Engineer: The target is a bacterial single-stranded DNA-binding protein: MHTSTVKILGAKAVDFKPDDGSGRHYDHVQLFCQIPMDLSQGNSIGNGCETFNWQDSANIKSLRQFKQSDFPIEAQITFDMVTSGKGVKYVVVDVKLPQPSRTT

The starting design is an 80-residue minibinder: SNFMSRAEVEALLRRMAREARRRFRRLRREGMPKDQAEALAHIEALNILQANANRLTAASYEYLEDELLFRVIPEIVRNN

Where does it sit?

Analyst: Binder helix 2 lies across the target's strands, meeting L9, G10, K12, F32, Q34 and C49. Helix 3 and the binder's loops cover the target's F16, Y26 and Q30, along with loop residues P18, D19, D20 and R24. Nothing here is measured: the structures are computed, and each effect is judged by a prediction model's score for the interface.

Engineer: What does A39R do in binder helix 2?

Analyst: The calculation strongly disfavors it. Alanine nestles against the target's L9 and F32, whereas the arginine variant has no reliable docking position. A long, charged side chain probably cannot fit against that hydrophobic pair.

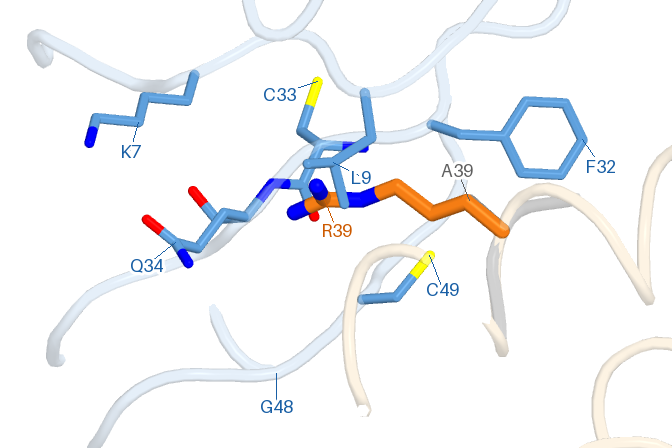
A39R overlaid on the parent's pose near target L9, F32 and Q34, with the old side chain gray, the new one orange and target residues blue. Here and below, any dashes link polar atoms that lie close in one sampled model; only those that persist from model to model count as bonds in the text.

Engineer: How about K34R, in the same helix?

Analyst: It ranks about level with the parent sequence, which stays. Neither lysine nor arginine makes lasting contact with the target, and the positive charge is preserved.

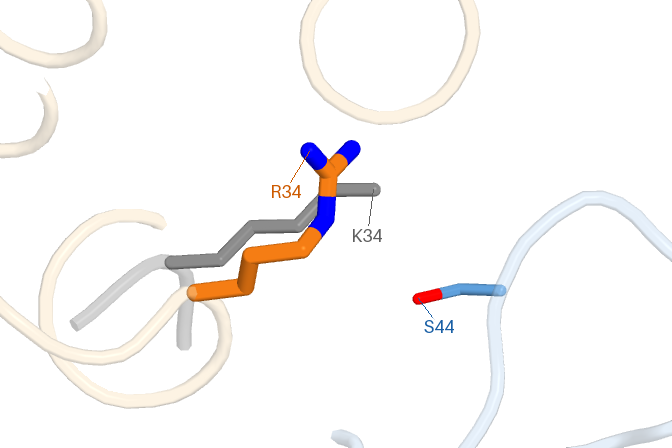
K34R shown with target S44.

Engineer: And its neighbor, with D35W?

Analyst: That is a large predicted loss. The aspartate rests against the target's L9, Q34 and G48 and hydrogen-bonds to Q34. With tryptophan, the model cannot place the binder confidently, perhaps because the double ring is too bulky there.

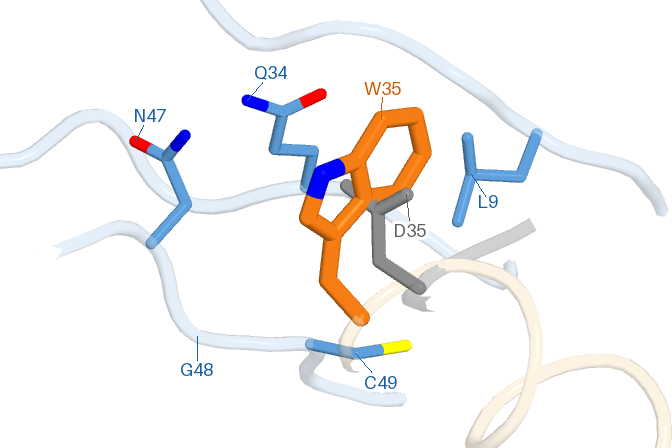
D35W with target L9, Q34, N47, G48 and C49.

Engineer: What happens with F3T, near the binder's N-terminus?

Analyst: The variant is inferior by the score. Phenylalanine lies against D19 and D20 in the target's loop, but threonine only grazes D19. The smaller side chain seems unable to cover that surface.

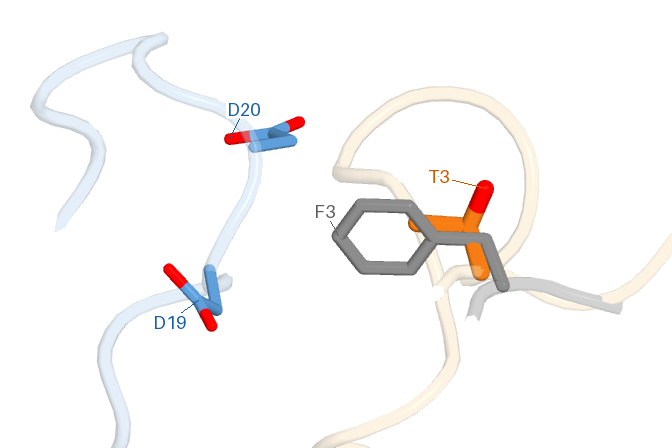
F3T beside target D19 and D20.

Engineer: Suppose D35K and E62Q come together.

Analyst: The pair ranks far lower, and its placement is uncertain. D35K reverses the charge of the residue bonded to target Q34. In helix 3, E62 forms a salt bridge with target R24 and both touches and hydrogen-bonds to Y26; neutral glutamine cannot supply that charge pairing. Either change could be responsible.

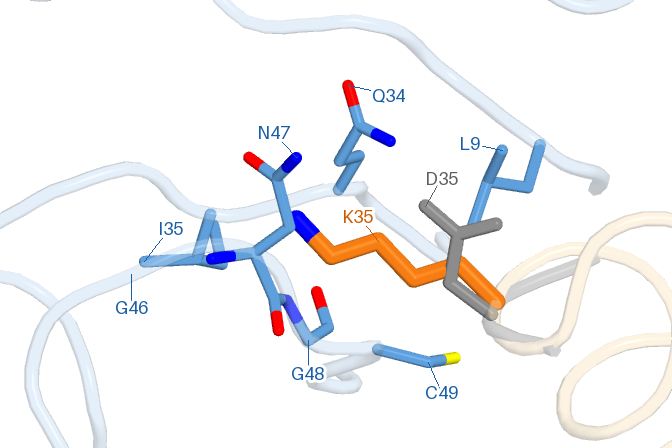
D35K overlaid on the parent's pose, among target L9, Q34, N47 and G48.

Engineer: What about a hydrophobic change, A39I?

Analyst: It is expected to be a much weaker binder. Alanine's fit against target L9 and F32 gives way to a complex with no dependable arrangement. Isoleucine matches those residues chemically, so its branched bulk is the likelier problem.

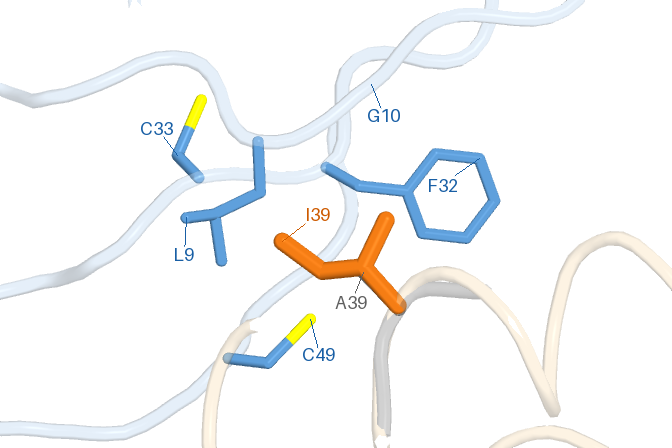
A39I overlaid on the parent's pose, near target L9, G10 and F32.

Engineer: And an aromatic ring there, A39W?

Analyst: It is far inferior by the score, with no trustworthy binding mode. Tryptophan might stack on target F32 given room, but the gap that alanine fills appears too shallow.

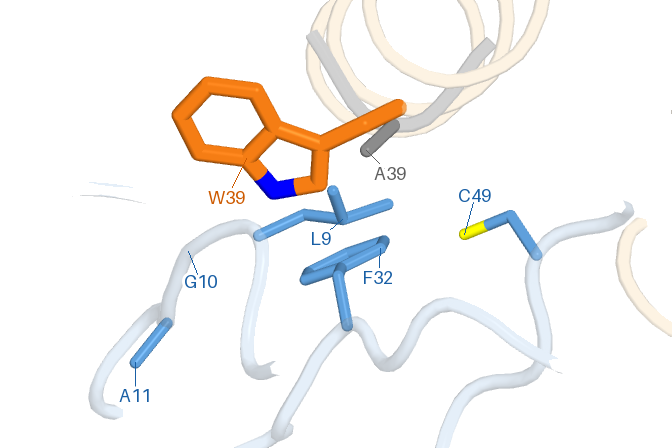
A39W with target L9, G10, A11, F32 and C49.

Engineer: How does helix 3 take E62R with E65L?

Analyst: The calculation heavily disfavors the combination, and the docking becomes unreliable. Arginine puts a positive charge where glutamate pairs with target R24, while leucine cannot make the hydrogen bond from E65 to target Q30. Repulsion is plausible, but the two effects cannot be separated.

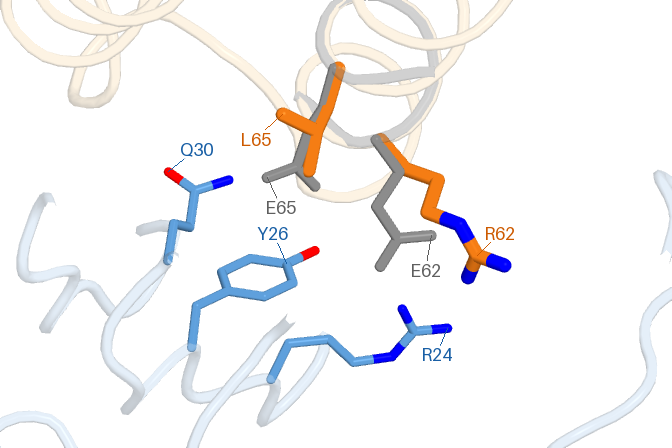
E62R and E65L overlaid on the parent's pose, with target R24, Y26 and Q30.

Engineer: What comes of pairing D35F with A39L?

Analyst: A large predicted loss, with no well-defined complex. Both original residues touch target L9, and both replacements are bigger; phenylalanine also lacks the group that bonds to Q34. Crowding would fit the earlier changes at these positions, though neither is isolated here.

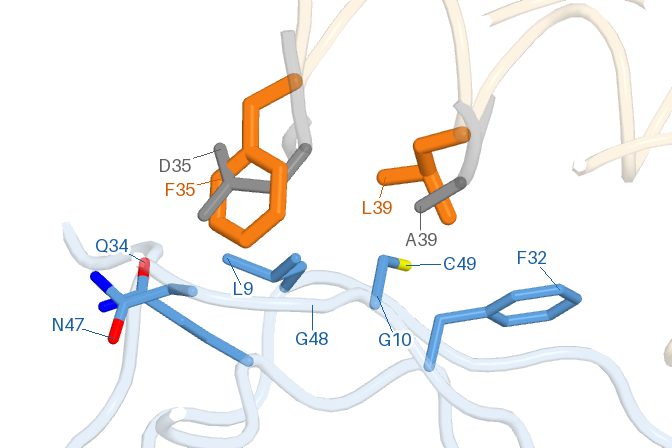
D35F and A39L with target L9, F32, Q34 and G48.

Engineer: And Y61H combined with E62I?

Analyst: This variant ranks far below the parent sequence, and the model is unsure where it sits. Y61 lies against the target's aromatic F16 and Y26, and histidine offers a smaller, more polar ring. Isoleucine can form neither the salt bridge to R24 nor the hydrogen bond to Y26. Both changes may contribute.

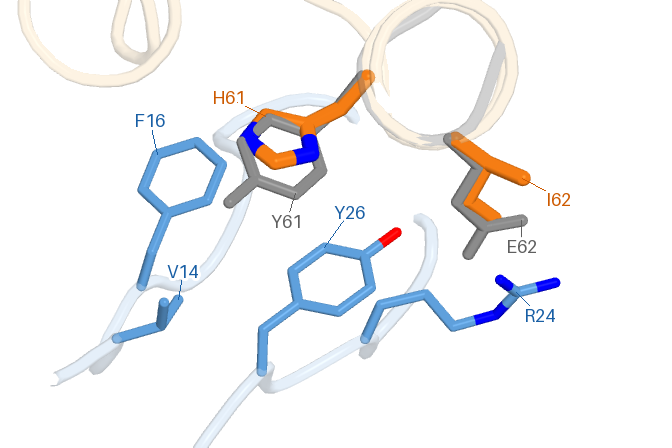
Y61H and E62I overlaid on the parent's pose, with target V14, F16, R24 and Y26.

Engineer: What does N54Q do in the loop before helix 3?

Analyst: It is favored by the calculation and joins the parent sequence. Glutamine is one methylene longer than asparagine, yet both merely brush target F16, so the contacts do not explain the gain.

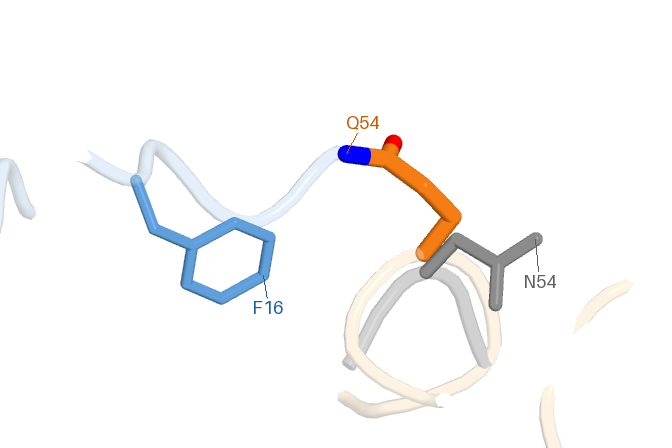
N54Q beside target F16.

Engineer: How does F3L fare on that background?

Analyst: It is expected to bind much more weakly. Leucine gives up the ring's contact with target D20 and scarcely reaches D19. Elsewhere, binder I43 loses target G10 and binder A58 loses P18. Since threonine also falls short, a broad ring may be what steadies this edge of the interface.

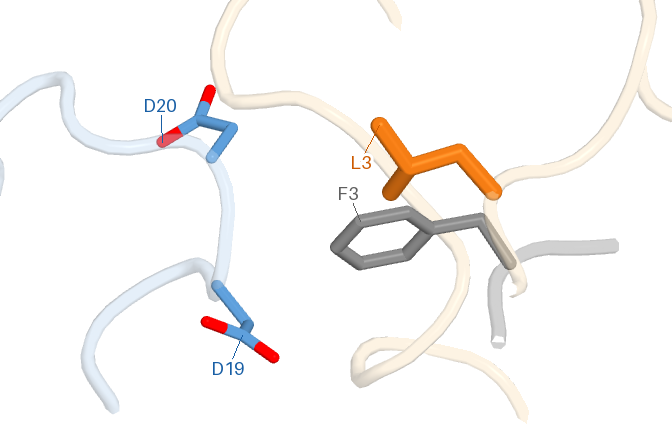
F3L with target D19 and D20.

Engineer: What about N47D in binder helix 2?

Analyst: That variant is superior by the score, so the change is carried forward. Asparagine's hydrogen bond to target K12 becomes a salt bridge. Aspartate has nearly the same shape, so it probably adds attraction to the lysine without needing more room.

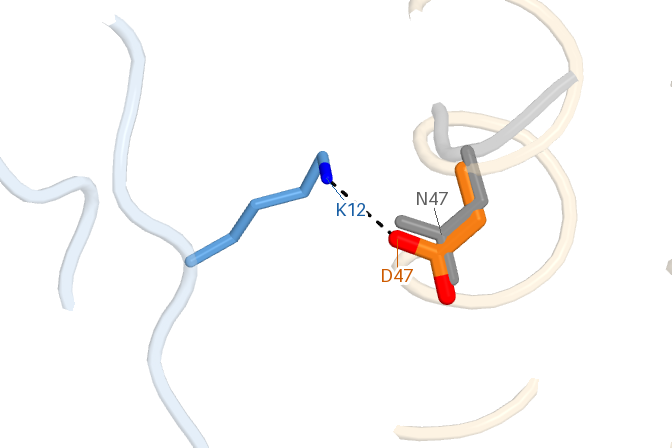
N47D beside target K12.

Engineer: And I43L, one turn back along the helix?

Analyst: It ranks far lower. Isoleucine touches target G10 and F32, while leucine touches K12 and F32. Binder D35 also loses target L9, although binder Q36 gains a hydrogen bond to that residue's backbone. The two side chains are isomers, which suggests that the branch position affects how the helix seats.

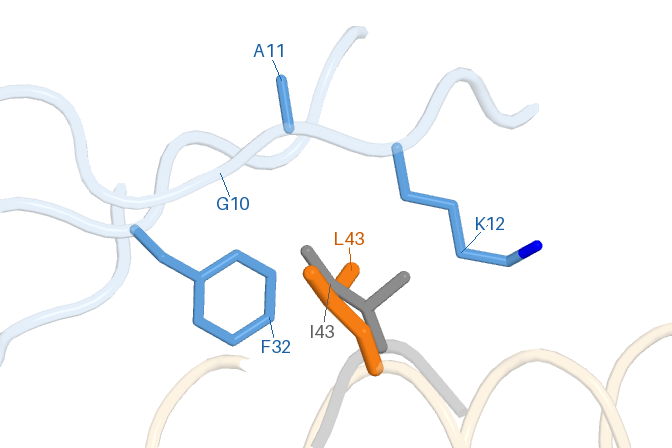
I43L with target G10, A11, K12 and F32.

Engineer: How does a flexible side chain do, as in A39M?

Analyst: It is strongly disfavored by the calculation. Methionine keeps alanine's contacts with target L9 and F32 and adds G10, but binder I43 loses G10. The longer chain may be displacing its neighbor, which again points to limited space.

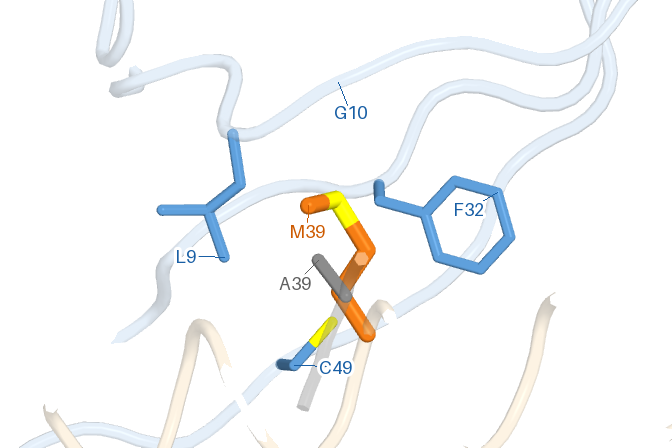
A39M with target L9, G10, F32 and C49.

Engineer: What happens with L49Q and L56F together?

Analyst: They bring a predicted gain, and both enter the parent sequence. Position 49, in helix 2, has no persistent target contact with either side chain. In the loop, L56 skims target P18, and phenylalanine skims F16 as well. Elsewhere, binder Q36 now meets target P72, and binder Q50 hydrogen-bonds to K12. Those additions may account for the gain, but neither change can be credited alone.

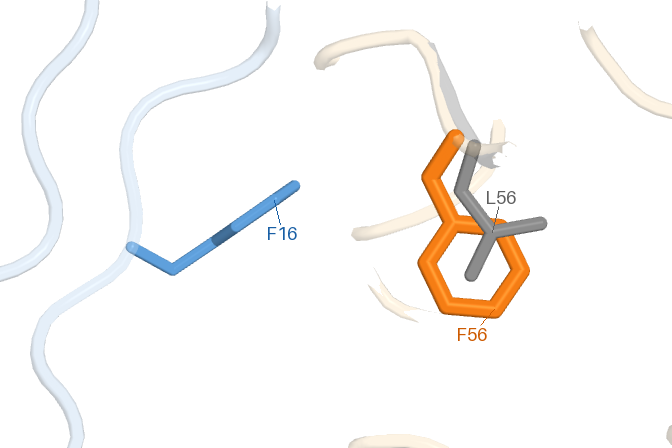
L56F beside target F16.

Engineer: What if position 35 shrinks, with D35A?

Analyst: The calculation finds little difference, and the parent sequence keeps aspartate. At this stage D35 touches the target's L9, N47 and G48 and hydrogen-bonds to Q34, while alanine only rests against Q34. The hydrogen bond thus looks dispensable, which makes bulk the likelier reason for the loss with tryptophan.

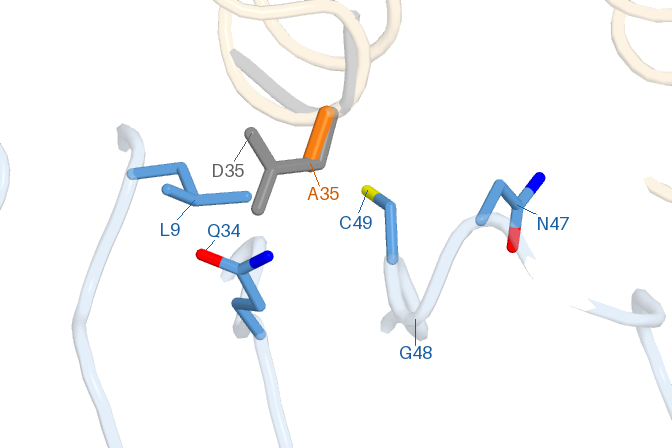
D35A with target L9, Q34, N47, G48 and C49.

Engineer: How about E38G with Y61D?

Analyst: That variant is far inferior by the score and lacks a convincing docked position. Glycine removes the side chain that touches target C49 and may loosen helix 2. Aspartate replaces the ring lying against target F16 and Y26 with a small charged group. Their separate costs are unknown.

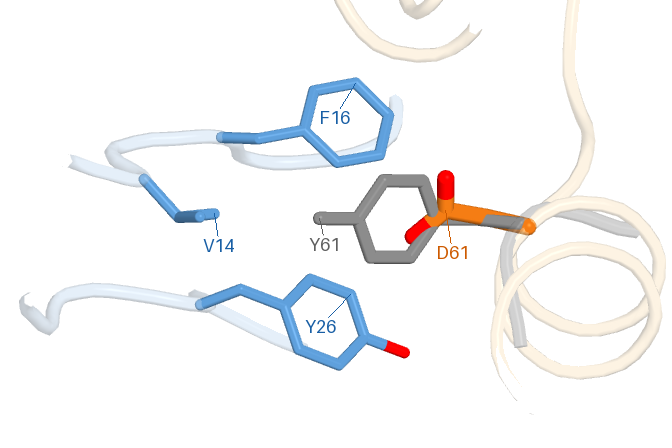
Y61D overlaid on the parent's pose, with target V14, F16 and Y26.

Engineer: And a charge reversal in helix 3, E65R?

Analyst: It ranks about the same and is not adopted. In the current parent sequence, glutamate has only glancing contact with target Q30. Arginine brushes Y26 instead, and binder Q36 loses target P72. Position 65 appears peripheral enough to accept either charge.

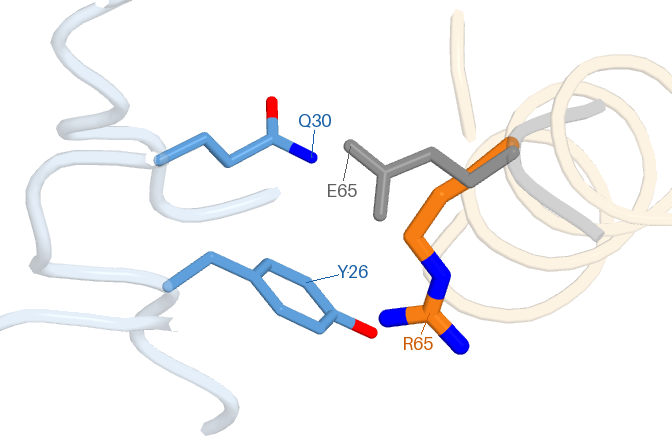
E65R with target Y26 and Q30.

Engineer: Which design comes out best overall?

Analyst: The one carrying N47D, L49Q, N54Q and L56F. It ranks far higher than the start, and its predicted interface is confident.

Its sequence is: SNFMSRAEVEALLRRMAREARRRFRRLRREGMPKDQAEALAHIEALDIQQANAQRFTAASYEYLEDELLFRVIPEIVRNN

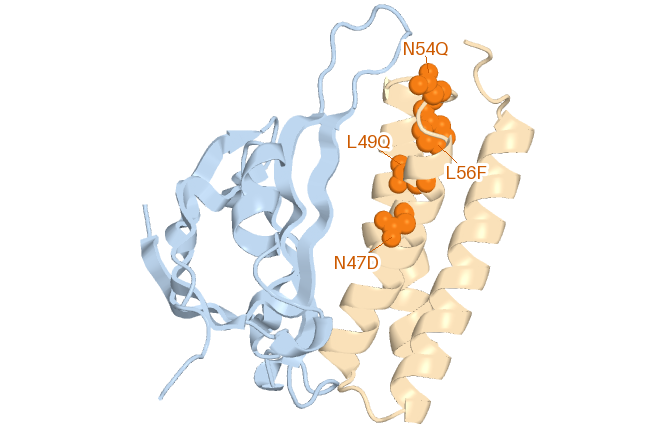
The whole final complex, with the target pale blue, the binder pale orange and side chains that differ from the start as orange spheres.

Engineer: So what does this target want from a binder?

Analyst: The predictions favor a close fit of helix 2 against the target's L9, G10 and F32, with small alanine at binder position 39 and isoleucine at 43, alongside H42. Position 35 accepts a compact aspartate or alanine. Target K12 is best served by aspartate at 47, with binder Q50 adding a hydrogen bond, and the target's D19 and D20 by phenylalanine at 3.

On helix 3, the favored design has Y61 against target F16 and Y26, and E62 paired with R24. Every variant altering either ranks far lower, but always with a second change, so their individual importance is inferred. Q54 is favored, as are Q49 and F56 jointly, while binder positions 34 and 65 tolerate arginine.

The predictions argue against enlarging position 39, putting a bulky ring at 35, swapping isoleucine for leucine at 43, or trading the ring at 3 for a smaller side chain.